The target is a DUF6974 domain-containing protein from Pseudomonadota: MSQLINYTTVAFTNEFVMNDFIKHCDDTSKVWGPAMKKRGLTRWVLTRIWNKGETFKVGILFEYDSKEAFEANMQYLAESFSNLPKTKELMMMAKVEGNRGITVLEV

The starting binder is a nanobody: QVQLVESGGGLVQAGDSLRLSCAASGRTSSIGISAWFRQAPGKEREFVAAILKSGGSTYYADSVRGRFTISKDNAKNTVNLRMNSLKSEDTAIYYCAALVPLGFTPDGGWDVKYYWGQGTQVTVSS

Structure prediction before any mutation:
């Protein structure tokens, strides 16, 4: 069965905003992490992108065991983490690019 | 709708301090972020400082960190920028901005409406 993977990048204009976003994810992850895993999230990874020069960018990998898991998690996030005032305000200072793929080849 | 009026600009000497104020009116409860931007002659408008509605977190451009302080007074619906140790490079028109969230985007971001004041001139002579 196809696995769905979300590849999201978040670009900030300021290093301190980026670092505060990372901390905010960490501070709240004990709540949304288990909740998302119950809904079929299989892996979550946040990386600081280091090879793009003077940009302050993170990459976020979301792996789901089905399209239904992705949809359930999008609903959950919209009602929870994404609805937190601090999340909204930090994301207002960011450029977000989200990409969703269905796995067609795995080694 | 949000209306913003800046005040406090002027001509000062290098090393001086100056306090800018931004009075907000209208639907001020919708503001998620209050900010200051500036525009020097021949340059693009640049970010100076921001303060979040929630928790009051503050952020600064590298060029002003440690010298400028953004703060807000919720009772007066004002946002202030205290500028210490001014340099000639700080000469610019300073704009107050209010960022209002319009809605969540499919990519996980937010559409934002910017409201701007008319600007106040700050000139730092050497």
């Amino acid at each position: 069965m196809s696995q769905l993977i979300n590849y999201t990048t978040v670009a900030f204009t300021n290093e301190f905003v980026m670092n505060d976003f990372i901390k905010h994810c960490d501070d709240t992850s004990k709540v949304w992490g288990p909740a998302m895993k119950k809904r079929g999230l299989t892996r979550w990874v946040l990386t600081r992108i280091w090879n793009k020069g003077e940009t302050f960018k993170v990459g976020i990998l979301f792996e789901y065991d089905s399209k239904e898991a992705f949809e359930a998690n999008m609903q959950y996030l919209a009602e929870s983490f994404s609805n937190l005032p601090k999340t909204k305000e930090l994301m207002m200072m960011a450029k977000v690019e989200g990409n969703r793929g269905i796995t067609v080849l795995e080694v | 709708q949000v209306q913003l009026v800046e005040s406090g600009g002027g001509l000062v000497q290098a090393g001086d301090s100056l306090r800018l104020s931004c009075a907000a009116s209208g639907r001020t409860s919708s503001i998620g972020i209050s900010a200051w931007f500036r525009q020097a002659p021949g340059k693009e408008r640049e970010f100076v400082a921001a303060i979040l509605k929630s928790g009051g977190s503050t952020y600064y451009a590298d060029s002003v960190r440690g010298r400028f302080t953004i703060s807000k007074d919720n009772a007066k619906n004002t946002v202030n920028l205290r500028m210490n140790s001014l340099k000639s490079e700080d000469t610019a028109i300073y704009y107050c901005a209010a960022l209002v969230p319009l809605g969540f985007t499919p990519d996980g971001g937010w559409d934002v409406k910017y409201y701007w004041g008319q600007g106040t001139q700050v000139t730092v002579s050497s």

The site combines helical surfaces, around target residues 16–20 and 81–93, with a strand running from Val96 to Arg100. Residues are numbered sequentially along each chain, without an antibody numbering scheme. All structures and outcomes here are computed rather than measured. Mutations are always in the binder, and each candidate is made from the best design so far.

## Candidate 1

What does Lys53Thr/Pro101Phe/Gly109Tyr do to predicted affinity? It lowers it sharply. Binder Pro101 originally rests on target Met92, while the other two positions only graze the target. Two added aromatic rings may crowd CDR3, but no reliable pose emerges, and no single mutation can be blamed.

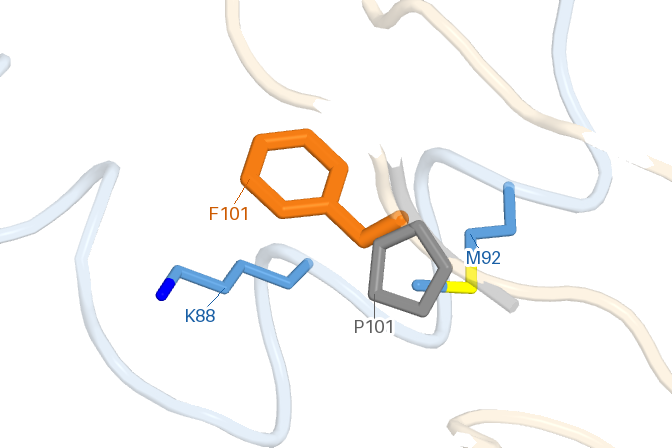
Pro101Phe beside target Lys88 and Met92, with the old side chain gray, the new one orange and target residues blue. Only one of the repeated predictions is pictured each time, with dashes for its possible hydrogen bonds; the discussion ignores those that don't recur across predictions.

## Candidate 2

Is Gly108Trp predicted to at least match the best design so far? No, it falls short. The glycine brushes target Met91 and Val96. The variant cannot be placed confidently, suggesting that this part of CDR3 lacks room for tryptophan or needs glycine's flexibility.

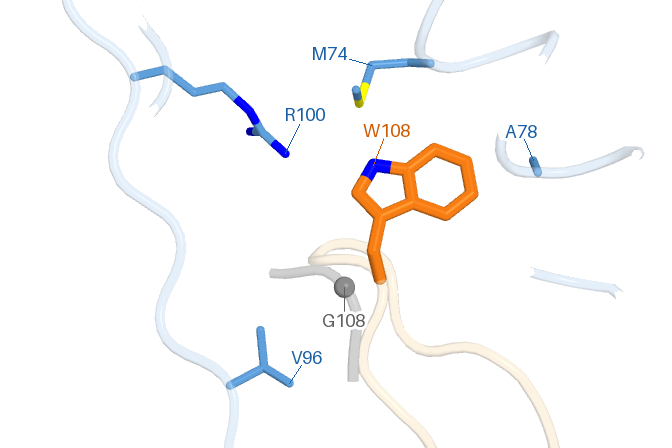
Gly108Trp with target Met74, Ala78, Val96 and Arg100.

## Candidate 3

Does Leu52Gly bind more tightly in the model? No, binding is much weaker. This CDR2 leucine lies against target Glu89 and Met93. Glycine removes the side chain and leaves no dependable pose, so nonpolar bulk here probably helps seat the loop.

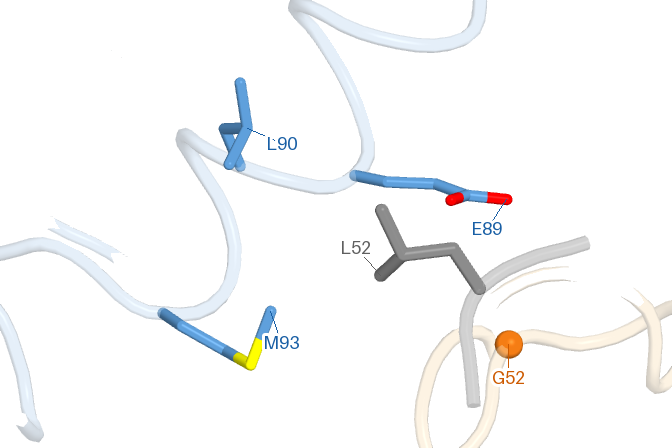
Leu52Gly with target Glu89, Leu90 and Met93.

## Candidate 4

Is Asp107Asn/Gly108Tyr/Val112Ser expected to engage the target more strongly? No, less strongly. Binder Asp107 lies along target Val96, Glu97 and Gly98, and binder Val112 touches target Met92. The new pose is uncertain. A ring at 108 or a polar residue at 112 could each be responsible.

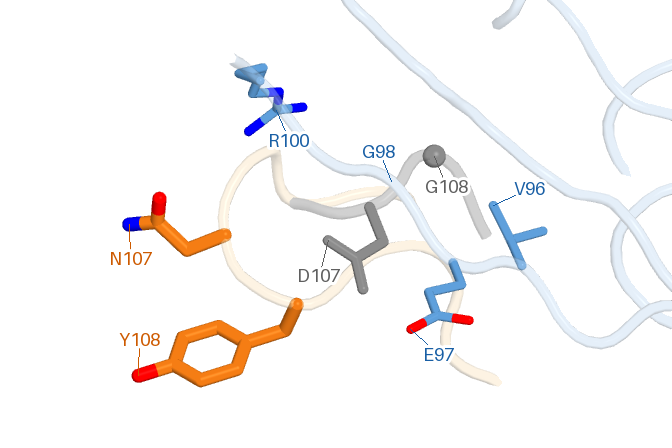
Asp107Asn and Gly108Tyr, laid onto the earlier design's pose, with target Val96, Glu97, Gly98 and Arg100.

## Candidate 5

How does Leu99Thr/Asp107Asn/Gly109Leu affect predicted affinity? It lowers it greatly. Binder Leu99 and Gly109 only skim target Met92 and Val96, respectively, and no trustworthy pose remains. As in candidate 1, Gly109 is enlarged, though again alongside other changes.

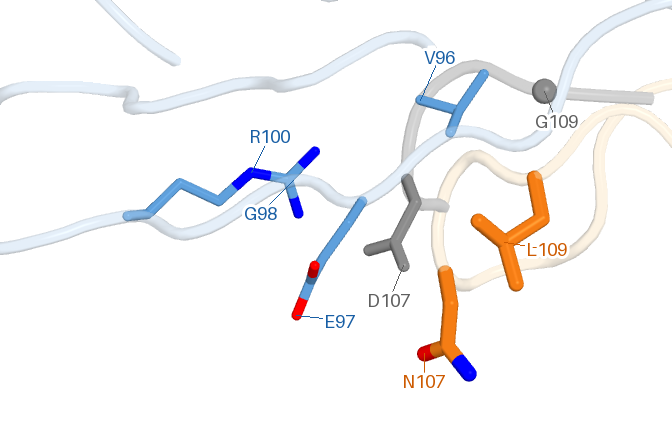
Asp107Asn and Gly109Leu, laid onto the earlier design's pose, with target Val96, Glu97, Gly98 and Arg100.

## Candidate 6

Does Lys53Ser clear the bar set by the best design so far? Yes, it is predicted to surpass it, and it is carried forward. Both CDR2 side chains merely graze target Glu89, and binder Tyr60 loses a backbone hydrogen bond to target Asn14. The contacts do not explain the gain.

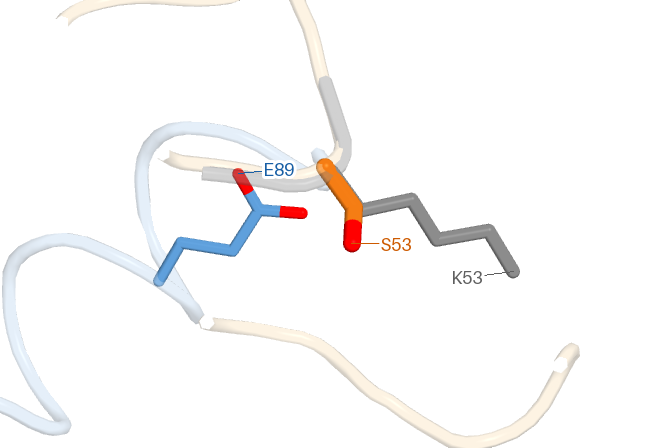
Lys53Ser beside target Glu89.

## Candidate 7

Is Tyr59Asn predicted to bind more tightly? No, far more weakly. The tyrosine spans target Phe16, Val17, Asp20 and Met93, and hydrogen-bonds to Asp20. Asparagine yields no reliable pose, probably because it cannot cover this largely nonpolar patch.

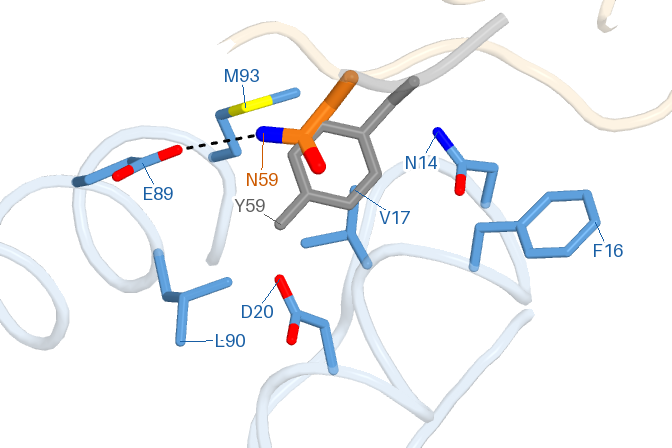
Tyr59Asn with target Phe16, Val17, Asp20 and Met93.

## Candidate 8

Will Ser54Thr strengthen the modelled interaction? No, it weakens it greatly. Threonine keeps serine's contact with target Pro85 and its hydrogen bonds to Glu89, but loses one to the Lys86 backbone. Its extra methyl may disturb a close fit. A new salt bridge between binder Asp107 and target Arg100 does not compensate.

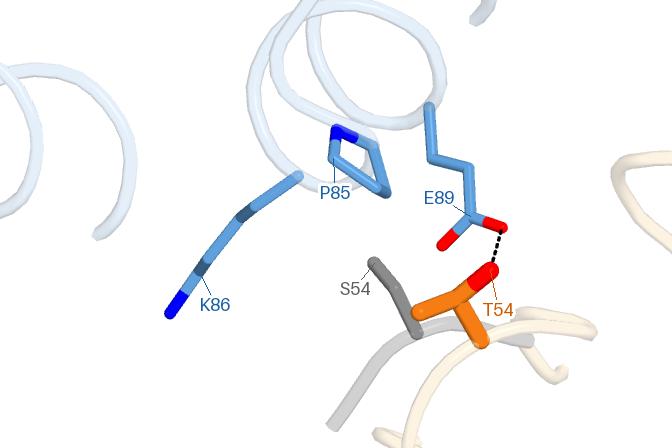
Ser54Thr with target Pro85, Lys86 and Glu89.

## Candidate 9

What does Trp110Ile do to computed affinity? It raises it, and the mutation is kept. In the best design so far, this CDR3 tryptophan leans only on target Lys88. Isoleucine also reaches Met91 and Met92, suggesting that a compact side chain settles well against the methionines.

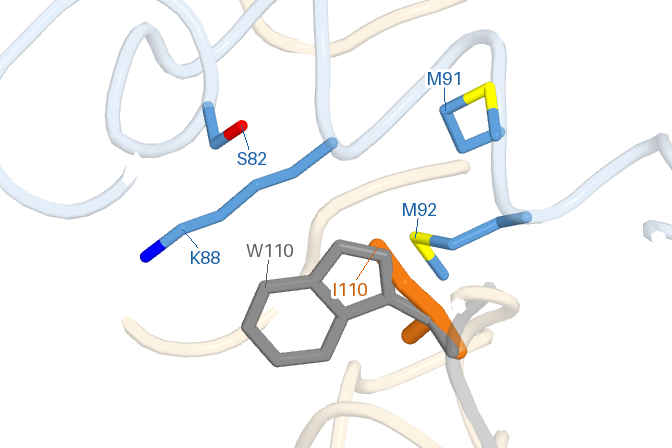
Trp110Ile with target Lys88, Met91 and Met92.

## Candidate 10

Is Gly32Ser/Gly55Asp/Pro106Asp at least as good as the best design so far? Yes, it is predicted to be better, and all three mutations are retained. Binder Ser32 rests on target Met92, which glycine only brushed. Positions 55 and 106, previously without steady contacts, form salt bridges to target Lys86 and Arg100, respectively. Binder Ser53 also gains a backbone hydrogen bond to target Glu89. Charge pairing is a plausible cause, but no mutation is isolated.

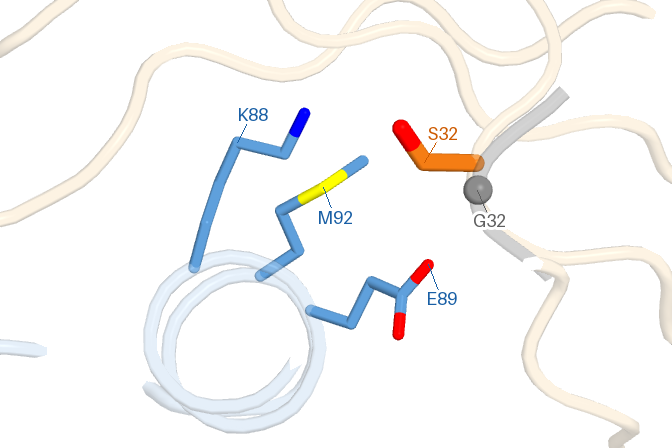
Gly32Ser with target Lys88, Glu89 and Met92.

## Candidate 11

Does Ile110Trp tighten predicted binding? No, it is essentially unchanged, so isoleucine stays. Tryptophan keeps target Lys88 and hydrogen-bonds to the Ser82 backbone, but gives up Phe81, Met91 and Met92. Isoleucine's earlier advantage apparently depends on the surrounding sequence.

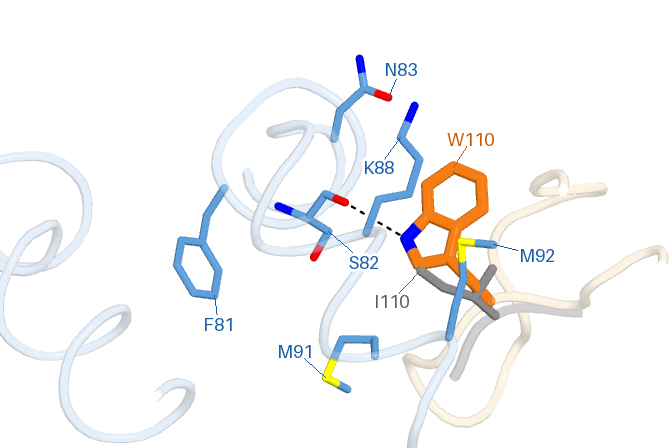
Ile110Trp with target Phe81, Ser82, Lys88, Met91 and Met92.

## Candidate 12

Is Tyr59Asp expected to engage the target more strongly? No, less strongly. Aspartate touches target Val17 and hydrogen-bonds to Asn14, but loses Phe16, Asp20 and Met93. Binder Asp55 also ends up near the like-charged target Glu89. Together with candidate 7, this suggests that small polar residues cannot replace the ring.

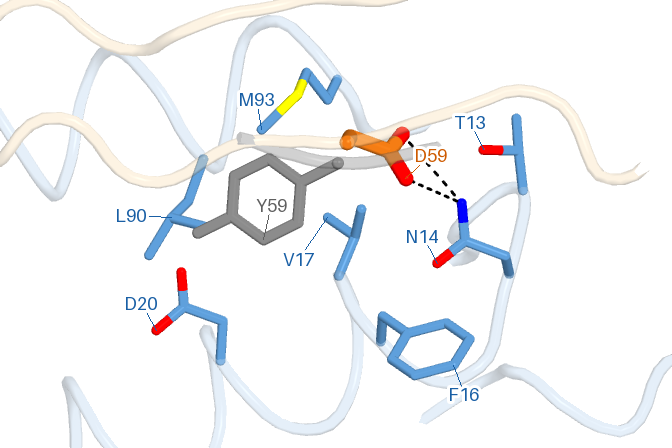
Tyr59Asp with target Asn14, Phe16, Val17, Asp20 and Met93.

## Candidate 13

What does Ser32Tyr do to predicted affinity? It leaves it about the same, and serine stays. The CDR1 tyrosine adds target Lys88 and Glu89 to the existing Met92 contact. There seems to be room for a ring, but the wider contact brings no clear benefit.

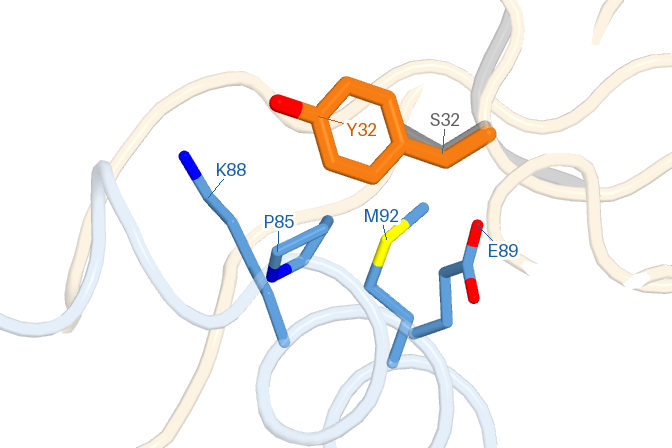
Ser32Tyr with target Lys88, Glu89 and Met92.

## Candidate 14

Does Ile33Ser/Leu99Asp/Phe104Tyr hold up against the best design so far? No, the prediction falls far short. Binder position 33 loses its contacts with target Glu89, Met92 and Met93, while Asp99 puts a charge near target Met92. Binder Tyr104 trades target Phe81 for Ser82 and Lys88. Lost nonpolar packing is a likely cause, though the three effects cannot be separated.

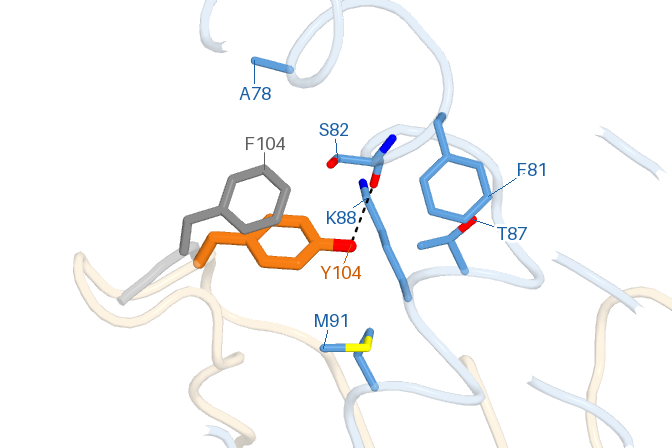
Phe104Tyr with target Phe81, Ser82 and Lys88.

## Candidate 15

Does Val112Ile bind more tightly in the model? No, binding is essentially unchanged, and valine remains. Both side chains sit against target Met92, so the extra carbon appears to be tolerated without adding much.

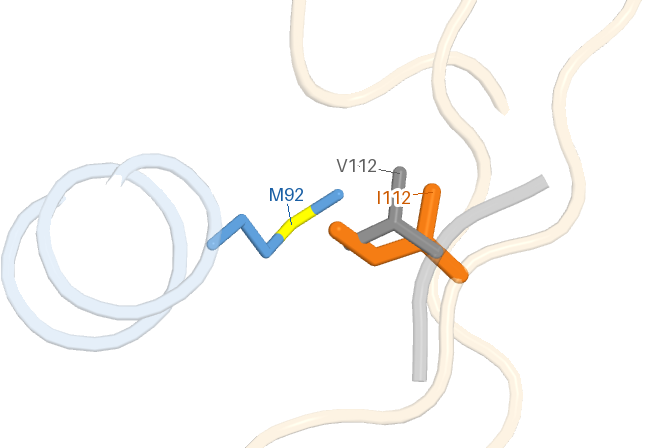
Val112Ile beside target Met92.

## Candidate 16

Will Ile33Leu/Val100Phe/Asp107Gln engage the target more strongly? No, about as strongly by prediction, so it is not adopted. Binder Leu33 keeps only target Met93, and binder Phe100, like valine, just grazes target Met92. Gln107 loses some packing but preserves both hydrogen bonds to the target's Gly98 backbone, which may matter more than the charge at 107.

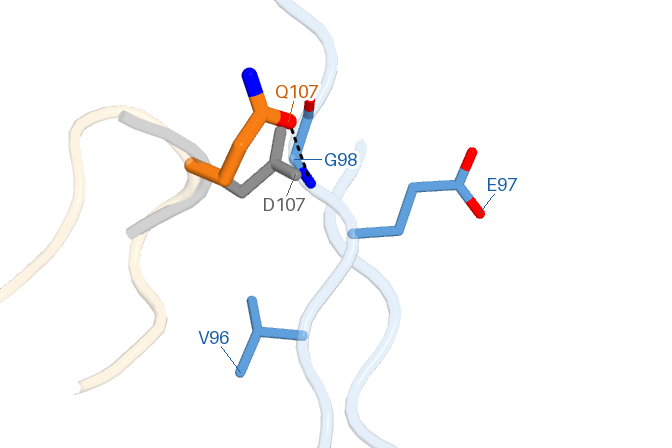
Asp107Gln with target Val96, Glu97 and Gly98.

## Candidate 17

How does Leu52Phe affect predicted affinity? It leaves it about level, and leucine stays. Phenylalanine keeps target Lys86 and Glu89 and adds Leu90 and Met93, while binder Asp55 comes close to target Glu89. Repulsion may offset the added packing, or leucine may already supply enough bulk.

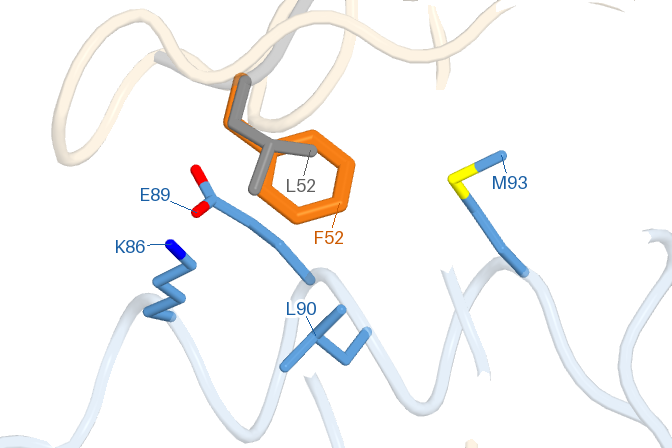
Leu52Phe with target Lys86, Glu89, Leu90 and Met93.

## The resulting design

The best design overall is candidate 10, which carries Gly32Ser/Lys53Ser/Gly55Asp/Pro106Asp/Trp110Ile. It has a confidently modelled interface and is predicted to bind far better than the starting nanobody.

Its sequence is: QVQLVESGGGLVQAGDSLRLSCAASGRTSSISISAWFRQAPGKEREFVAAILSSDGSTYYADSVRGRFTISKDNAKNTVNLRMNSLKSEDTAIYYCAALVPLGFTDDGGIDVKYYWGQGTQVTVSS

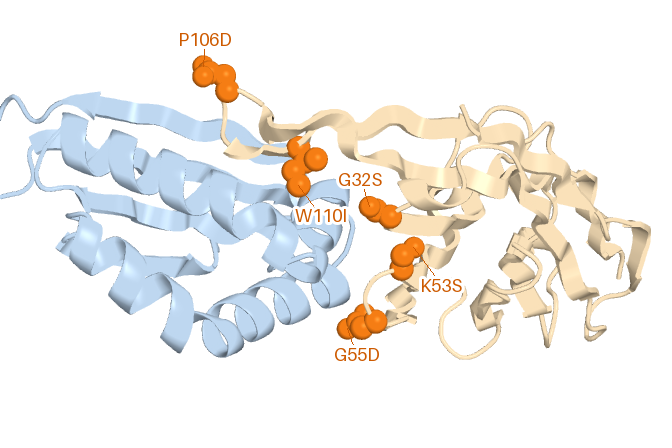
The whole final complex, with the target pale blue, the binder pale orange and side chains that differ from the start as orange spheres.

The predictions favor nonpolar cover for the target's Met91, Met92 and Met93, supplied by binder Ile33, Pro101, Ile110 and Val112. Single mutations most clearly support tyrosine at binder position 59, against target Phe16, Val17 and Asp20; a sizable hydrophobic residue at 52; and serine at 54, hydrogen-bonding to target Glu89. Serine is also preferred to lysine at 53.

Around this core, the models favor aspartates at binder positions 55 and 106, facing target Lys86 and Arg100, though the two are only tested together with Gly32Ser. Binder position 107 contributes hydrogen bonds to the target's Gly98 backbone.

The predictions argue against small polar residues at binder position 59, glycine at 52, threonine at 54 and bulk at 108. Less directly, they discourage enlarging binder Gly109 or placing polar residues against the target's methionines. Larger side chains at binder positions 32, 52 and 112 are tolerated but bring no clear predicted gain.